User: The target is a DUF402 domain-containing protein from Candidatus Bathyarchaeota archaeon, with this sequence: MESHQTESYIVVEYVRPPDKISIYNNKLLYLDGRVIVSEGVAHPKRPIMVKDEVILDDGYRVIWFIFKGESYDVGKVYDFKGALKGYYCDIIKPPKIVGPNTLRIVDLFLDLWISTSLDTAILDEEEFEEALEKGWIDDETSADARRKLDMLINLVRRGCFPPRFVTEFNRC
The starting design is a 78-residue minibinder: NEEEEEKKEQDLLFPLRVLMNNQIFAYQKKKNGDDSDAPTYTFTPAEEELMKEVKAELEKMMGPEKLKDQIKEFQASQ

Predicted structure:
Amino acid sequence: MESHQTESYIVVEYVRPPDKISIYNNKLLYLDGRVIVSEGVAHPKRPIMVKDEVILDDGYRVIWFIFKGESYDVGKVYDFKGALKGYYCDIIKPPKIVGPNTLRIVDLFLDLWISTSLDTAILDEEEFEEALEKGWIDDETSADARRKLDMLINLVRRGCFPPRFVTEFNRC
Amino acid sequence: NEEEEEKKEQDLLFPLRVLMNNQIFAYQKKKNGDDSDAPTYTFTPAEEELMKEVKAELEKMMGPEKLKDQIKEFQASQ
């Protein structure tokens, strides 16, 4: 059992429209007025692949950076041997604090993978198109989500994303 | 036209926030228990170039005083 003096947790209510809710209990690593940093262990139903590479699988450790007021988060992904795999970025509605230890995030179906060599891949584009077609996100929200994704990709190409706070966090 | 201008402004404010957040996060990370020099964050040449480009465009759109106020507000929000 963890010590009360050295361990804190945050609950993340992760909403995927229209009605999917996942609850994550992540170890809190850092908190200030602009960013919440937490650690969780991933349990996807099957390995997530980009080209020929597994980028996320059961047991991978992810350090999540959730920026208050921003429409993205960044997951710093380590495999089960502790090797950095890359960065998993979700396009989201700005996070909402819904309790003293509880954060609500609404996923907008667009995800970006950034490899350690800064190559990018867009994930789940078919789910985004389906969500738009079914009206689970409105046209304005979907257009804004796409614009944010495009801006992130441009920042990666410019050598300005992920933020250095993220890339330098927990360096060994 | 007004809506297009506001969206252009927000599109330019986004990369500015990303760059400025790095500097602010570096200050706050060192605040607790560390008495070394602050700030220690140094922008890379790529970050400096983007900063200059974005600031120049924002200055054209909103003027130097509004831009200065935006940056101060952003820094002061934490």
């Amino acid at each position: 059992m963890e010590s009360h003096q050295t361990e804190s947790y945050i609950v993340v209510e992760y909403v995927r429209p229209p009605d999917k809710i996942s609850i994550y209990n992540n170890k809190l690593l850092y908190l200030d007025g602009r960013v919440i940093v937490s650690e969780g262990v991933a349990h996807p139903k099957r390995p997530i692949m980009v080209k020929d590479e597994v980028i996320l699988d059961d047991g991978y450790r992810v350090i999540w950076f959730i920026f208050k007021g921003e429409s993205y988060d960044v997951g710093k992904v380590y495999d089960f041997k502790g090797a950095l795999k890359g960065y998993y970025c979700d396009i989201i509605k700005p996070p909402k604090i819904v309790g003293p230890n509880t954060l609500r995030i609404v996923d907008l179906f667009l995800d970006l993978w950034i490899s350690t060599s800064l190559d990018t891949a867009i994930l789940d584009e078919e789910e985004f198109e389906e969500a738009l077609e079914k009206g689970w996100i409105d046209d304005e929200t979907s257009a804004d989500a796409r614009r944010k994704l495009d801006m992130l990709i441009n920042l990666v190409r410019r050598g300005c994303f992920p933020p250095r706070f993220v890339t330098e966090f927990n360096r060994c | 036209n007004e809506e297009e201008e506001e969206k252009k402004e927000q599109d330019l404010l986004f990369p500015l926030r990303v760059l400025m957040n790095n500097q602010i996060f570096a200050y706050q990370k060192k605040k607790n228990g560390d008495d070394s020099d602050a700030p220690t964050y140094t922008f890379t040449p790529a970050e400096e170039e983007l900063m200059k480009e974005v600031k120049a465009e924002l200055e054209k759109m909103m003027g130097p005083e509004k831009l200065k106020d935006q940056i101060k507000e952003f820094q002061a929000s934490q």
No lab measurement stands behind any of this: the structures are predicted, and each effect is called from the interface score of a structure prediction model. The first step is Phe74→Trp, in the binder's helix 3. What does it do?

Reply: It is predicted to be harmless, no better and no worse, so the starting design stays the current lead. Phe74 sits close to the target's Arg34 without a firm contact. Trp74 gains a hydrogen bond to Arg34, but through its backbone. The larger ring itself adds no listed contact, which may be why little changes.

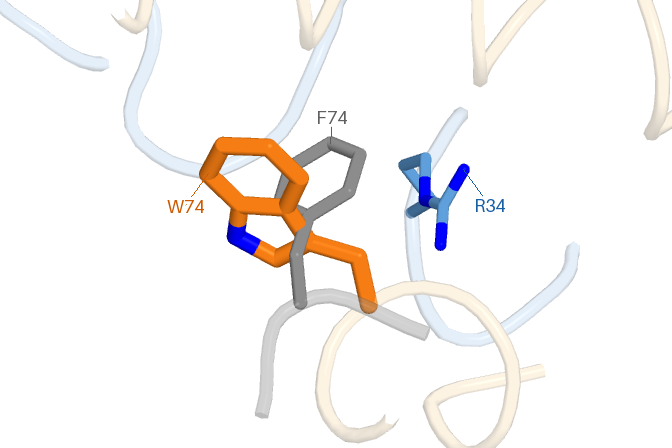
Phe74→Trp, with the old side chain in gray, the new one in orange and the target's Arg34 in blue. Dashes in these pictures mark polar contacts in a single prediction; a bond that most other predictions lack is treated as absent in the text.

User: Now take Asn22→Asp in helix 1 plus Tyr41→Phe in the loop after it. How does the pair fare?

Reply: The modelled interface improves, and both mutations are carried into the current lead. Asn22 packs on the target's Pro163 and its side chain hydrogen-bonds to the backbone of Arg164 and Phe165. Asp22 keeps all that and also packs on Arg164, where its negative charge probably suits the arginine's positive one. Phe41 still packs on Arg164, as Tyr41 did. The two changes came together, so neither can claim the gain.

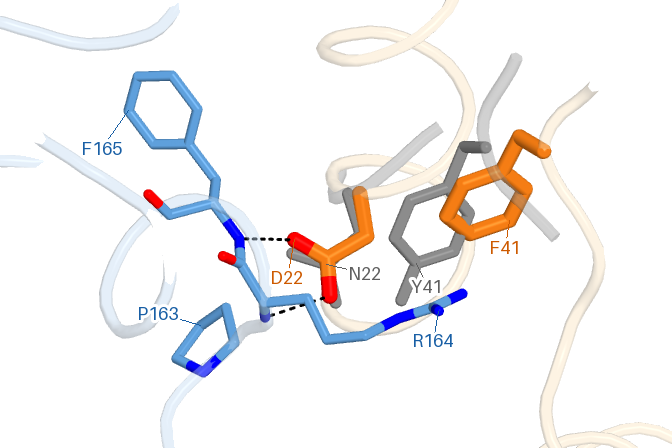
Asn22→Asp and Tyr41→Phe, with the target's Pro163, Arg164 and Phe165.

User: The next step is Thr42→Lys in that loop plus Glu53→Tyr in helix 2. What happens?

Reply: The model sees no real difference, so the current lead stands. Residue 42 hydrogen-bonds to the target's Arg164 through its backbone, and Lys42 still does. Glu53 forms a salt bridge with Arg158, while Tyr53 has no lasting contact. Losing that salt bridge costs nothing visible here, perhaps because it lies at the edge of the interface.

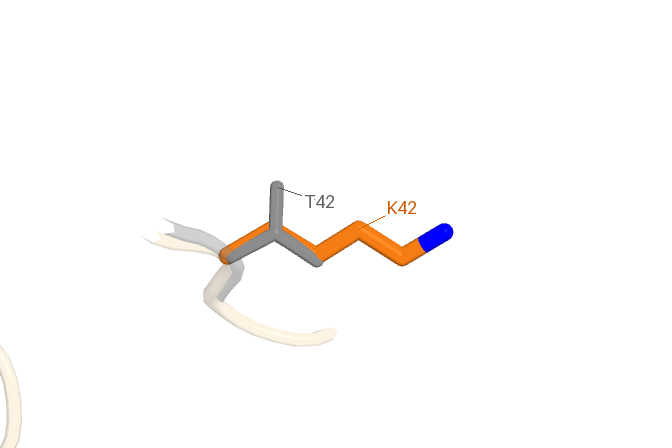
Thr42→Lys, with no target residue close enough to be drawn.

User: What about Leu19→Tyr, alone, in helix 1?

Reply: It is predicted to be very harmful, and it is dropped. Leu19 packs on the target's Cys160; Tyr19 finds no steady partner. Nearby, the binder's Phe25 also loses its packing on Arg34 and Val35, though Val18 gains Pro163. A bulkier, more polar side chain probably fits poorly in leucine's place.

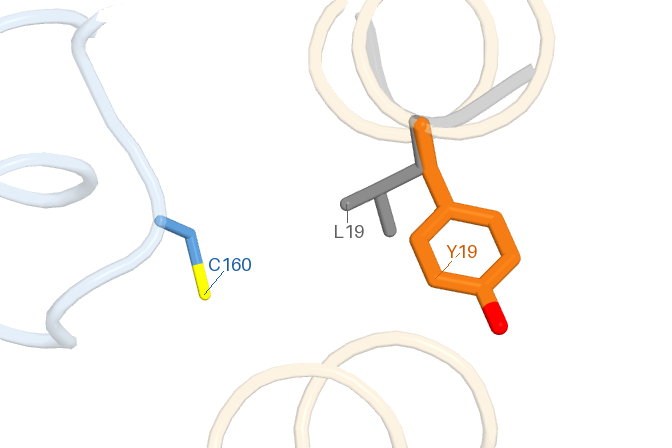
Leu19→Tyr, with the target's Cys160.

User: Suppose Tyr19 returns in company: Val18→Leu plus Leu19→Tyr plus Glu53→Gln. Does that change the picture?

Reply: Yes: this time the design comes out level with the current lead, which is kept. Leu18 packs firmly on the target's Phe161 and Pro163, where Val18 made only loose contacts. Tyr19 again touches nothing steadily, and Gln53 is left with a faint contact to Arg158 in place of the salt bridge. The larger apolar Leu18 may offset the loss at 19, but the trio doesn't separate its effect from that of Gln53.

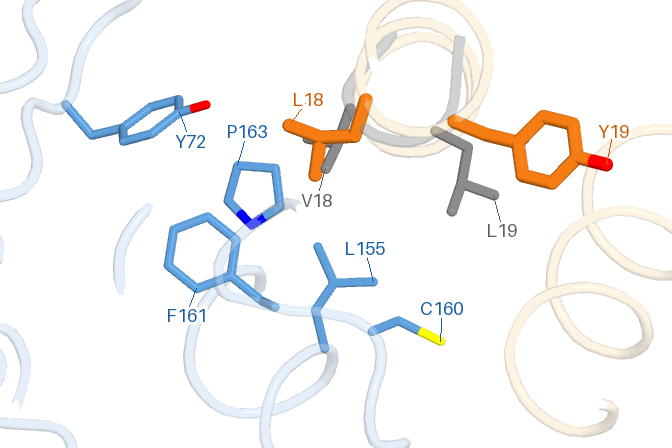
Val18→Leu and Leu19→Tyr, with the target's Tyr72, Leu155, Cys160, Phe161 and Pro163.

User: In helix 2, how does Leu50→Tyr do?

Reply: It makes no clear difference to predicted binding, so Leu50 stays. Leucine packs on the target's Arg158 and Cys160. Tyr50 keeps both, adds Leu155, and hydrogen-bonds to Asn154. Those extra contacts look attractive, yet they bring no predicted gain, and the contacts don't say why.

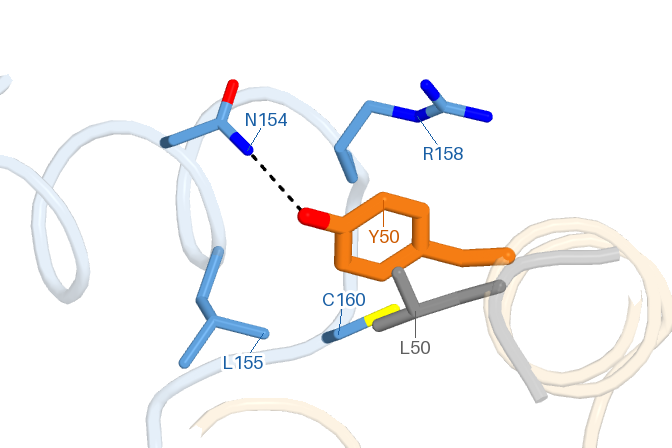
Leu50→Tyr, with the target's Asn154, Leu155, Arg158 and Cys160.

User: The next step changes three helix 1 positions: Arg17→Glu plus Leu19→Phe plus Phe25→Met. What is the result?

Reply: The design becomes far less likely to bind, by the model, and the current lead is unchanged. Arg17 pairs with the target's Glu70, Leu19 packs on Cys160, and Phe25 packs on Arg34, Val35, Phe67 and Phe165. None of the replacements keeps a steady contact, and the whole binder shifts. Glu17 would put a negative charge near Glu70, a likely source of repulsion, but the blame can't be divided among the three.

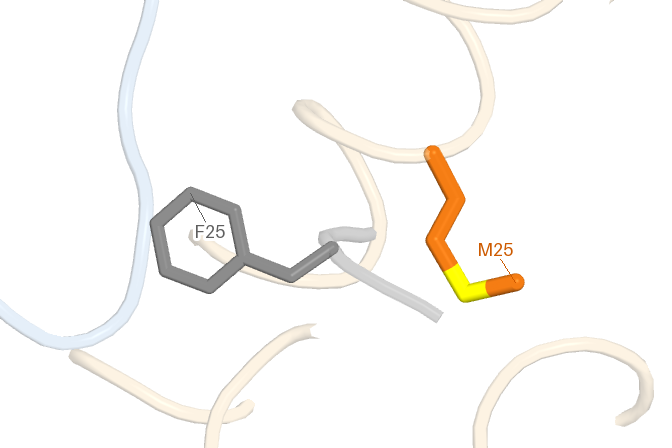
Phe25→Met, with the old binder laid onto the new pose and no target residue close enough to be drawn.

User: And Pro15→Leu, also in helix 1?

Reply: This one is predicted to be helpful, and Leu15 joins the current lead. Pro15 only grazes the target's Leu155, whereas Leu15 packs on both Leu155 and Met151. The likely reason is simple: a longer apolar side chain covers more of an apolar patch. The gain holds even though Phe41 loses its packing on Arg164.

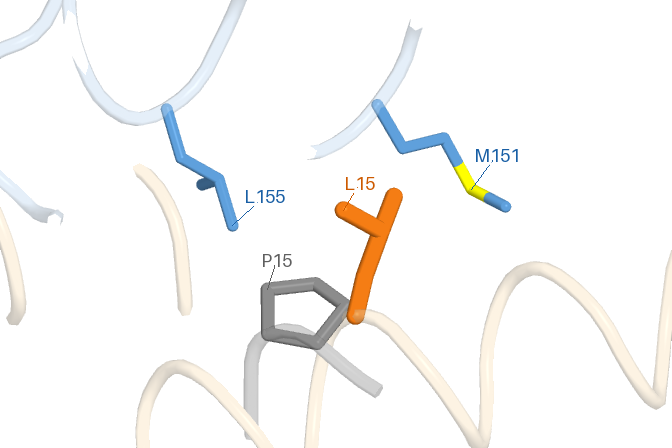
Pro15→Leu, with the target's Met151 and Leu155.

User: With Leu15 in place, what do Asp11→Glu plus Arg17→Lys plus Asp22→Asn do?

Reply: The modelled interaction gets much weaker, so all three are rejected. Glu11 still packs on the target's Met151 but loses Asp11's salt bridge with Arg147. Lys17 keeps both the packing and the salt bridge with Glu70. Asn22 gives up the salt bridge with Arg164 and the hydrogen bond to Phe165's backbone. Lost charge pairing at 11 and 22 may be to blame, though the step doesn't isolate either.

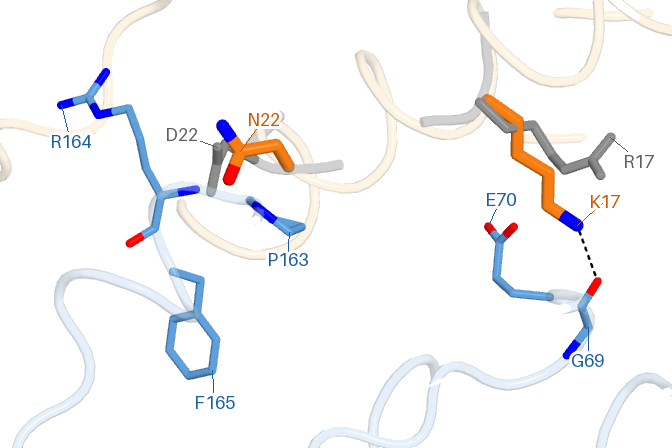
Asp22→Asn and Arg17→Lys, with the target's Gly69, Glu70, Pro163, Arg164 and Phe165.

User: Next come three apolar replacements: Arg17→Val plus Leu19→Ile plus Leu50→Ile. How do they score?

Reply: They are predicted to be severely harmful together, and the current lead remains. Val17 still packs on the target's Glu70 but can't form the salt bridge. Ile19 keeps Leu155 and loses Cys160, while Ile50 actually gains Leu155 and Cys160 alongside Arg158. An uncharged residue facing Glu70 is a plausible weak point, but it isn't tested alone here.

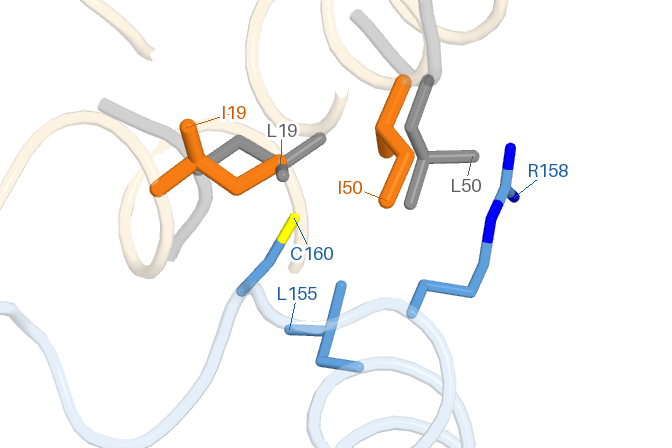
Leu50→Ile and Leu19→Ile, with the target's Leu155, Arg158 and Cys160.

User: What about Leu15→Glu plus Asn21→Met?

Reply: The prediction barely moves, and Leu15 and Asn21 are retained. Glu15 holds on to the target's Leu155 but loses Met151. Met21 trades Asn21's hydrogen bonds to Arg34 and Tyr72, and its packing on Pro163, for packing on Phe67 and Glu70. Apolar contact may make up for the lost polar ones, but a tie between two joint changes can't show how each one acts.

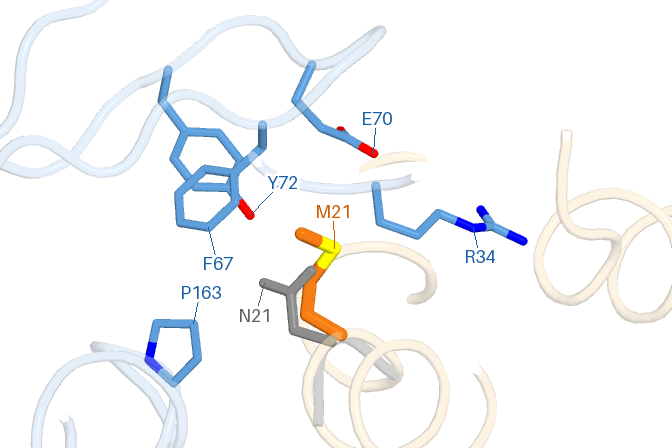
Asn21→Met, with the target's Arg34, Phe67, Glu70, Tyr72 and Pro163.

User: At the far end of helix 1, what does Asn32→Leu do?

Reply: Little, by the model: predicted binding is about the same, and Asn32 stays. Asn32 lies near the target's Asp32 without settling on it, while Leu32 packs on Tyr30. One more apolar contact is probably too small a change to matter at this edge.

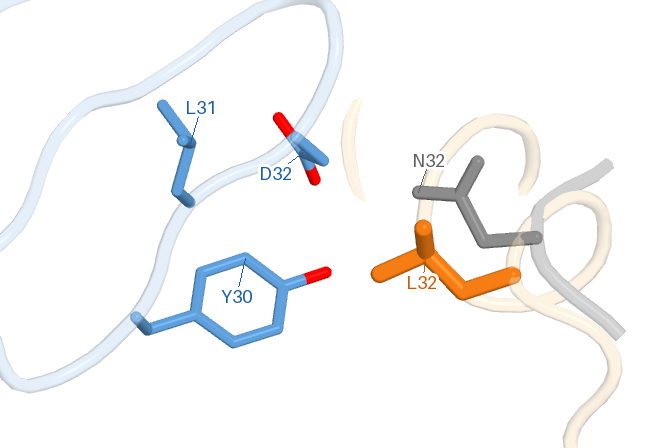
Asn32→Leu, with the target's Tyr30, Leu31 and Asp32.

User: Leu50→Tyr is tried again, now that Leu15 is present. Is the answer different?

Reply: No, it is neutral again, and the current lead keeps Leu50. Tyr50 makes the same hydrogen bond to the target's Asn154 and packs on Leu155, Arg158 and Cys160, where leucine now packs on Arg158 alone. The position seems to accept either side chain, and the contacts don't explain why the richer set earns nothing.

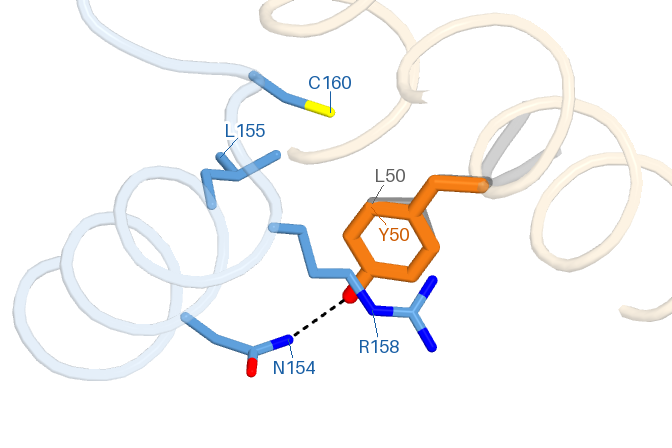
Leu50→Tyr on the newer lead, with the target's Asn154, Leu155, Arg158 and Cys160.

User: Now Gln28→Trp in helix 1 plus Glu53→Asp in helix 2?

Reply: The modelled interface deteriorates, and neither is kept. Gln28 packs on the target's Asp32, Gly33 and Arg34, and its side chain hydrogen-bonds to Gly33's backbone. Trp28 swings to Tyr30, Phe165 and Phe169 instead. Asp53 loses the salt bridge with Arg158. Since other losses of that salt bridge came without a penalty, the large, mostly apolar Trp28 is the likelier culprit, though this pair doesn't prove it.

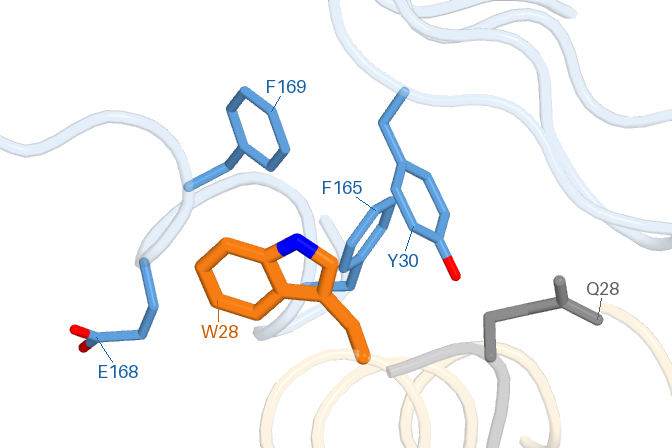
Gln28→Trp, with the old binder laid onto the new pose and the target's Tyr30, Phe165, Glu168 and Phe169.

User: Arg17→Met comes next, with nothing else changed. What is its effect?

Reply: It makes the design less likely to bind, by the model, so Arg17 stays. Met17 packs on the target's Arg34 and Glu70, but the salt bridge with Glu70 is gone. Because this mutation stands alone, the loss belongs to position 17, and the missing positive charge is the probable reason.

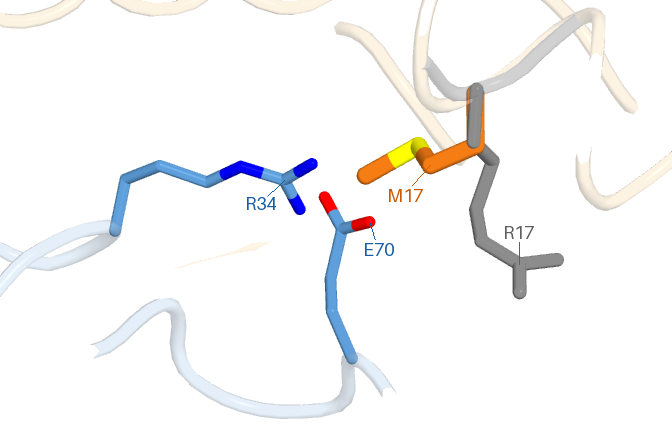
Arg17→Met, with the target's Arg34 and Glu70.

User: The next step joins Thr42→Pro plus Phe43→Tyr in the loop plus Gln75→Met in helix 3. Where does it land?

Reply: Ahead: the modelled interaction gets stronger, and all three enter the current lead. Their own contacts hardly change, however. Pro42 keeps the backbone hydrogen bond to the target's Arg164, Tyr43 stays only loosely near Arg164, and residue 75 has no steady contact before or after. The contacts therefore don't explain the gain, and it can't be assigned to any one of the three.

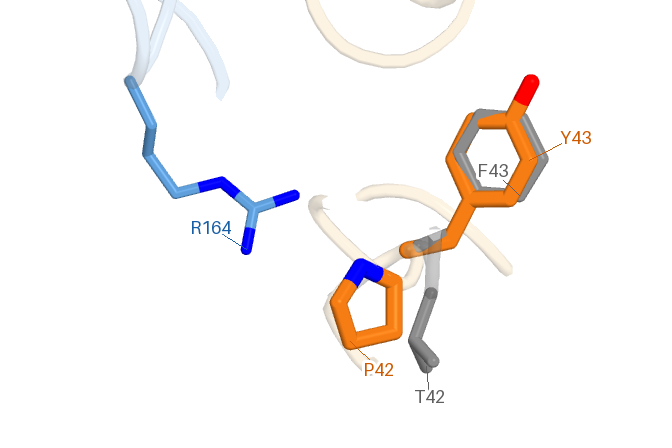
Thr42→Pro and Phe43→Tyr, with the target's Arg164.

User: And Asp11→Ala plus Asp22→Phe in helix 1?

Reply: Predicted binding drops sharply, and the current lead is untouched. Asp11 has a salt bridge with the target's Arg147, and Asp22 has one with Arg164 plus hydrogen bonds to the backbone of Arg164 and Phe165. With both acids gone, the model no longer places the binder reliably, so there are no new contacts to compare. Losing two negative charges that face arginines is a likely cause, with the shares unknown.

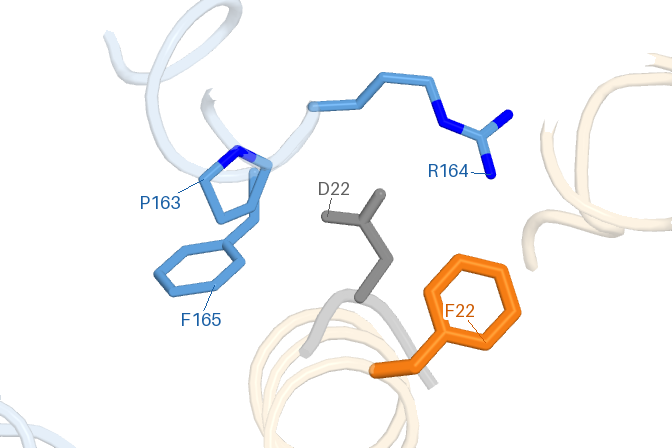
Asp22→Phe, laid onto the earlier design's pose, with the target's Pro163, Arg164 and Phe165.

User: Which design is the best overall, then?

Reply: It is the lead that carries Pro15→Leu, Asn22→Asp, Tyr41→Phe, Thr42→Pro, Phe43→Tyr and Gln75→Met. By the model, it is far more likely to bind than the starting design. Its sequence: NEEEEEKKEQDLLFLLRVLMNDQIFAYQKKKNGDDSDAPTFPYTPAEEELMKEVKAELEKMMGPEKLKDQIKEFMASQ

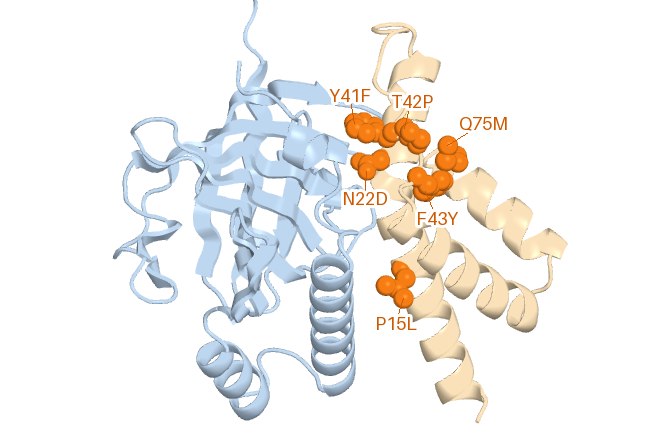
The whole final complex, with the target in pale blue, the binder in pale orange and the side chains that differ from the start as orange spheres.

User: What does this target want from a binder?

Reply: The predictions favor a first helix that carries most of the interface, with charges matched to the target's. Position 17 wants a positive side chain facing Glu70: Met alone weakens the prediction, and Glu, Lys and Val appear only in losing groups. Positions 11 and 22 appear to want Asp, facing Arg147 and Arg164. Every later change to them scores much worse, but always in groups.

Between the charges, apolar side chains suit the patch around Met151, Leu155 and Cys160. Leu15 helps on its own, although Glu15 together with Met21 ties. Leu19 is best left alone: Tyr19 by itself is very harmful, and is tolerated only alongside Leu18 and Gln53. Phe25 and the polar Gln28 also look worth keeping, on weaker evidence, since each was replaced only in a losing group.

In the loop, position 42 meets Arg164 through its backbone, so its side chain seems freer to vary. Positions 32, 50 and 74 tolerate the single swaps tried, and the salt bridge from Glu53 looks dispensable. What to avoid is losing the charges at 11, 17 and 22, or putting a bulky ring at 19 or 28 just to gain contacts: as Tyr50 shows, more contacts don't always mean a better prediction.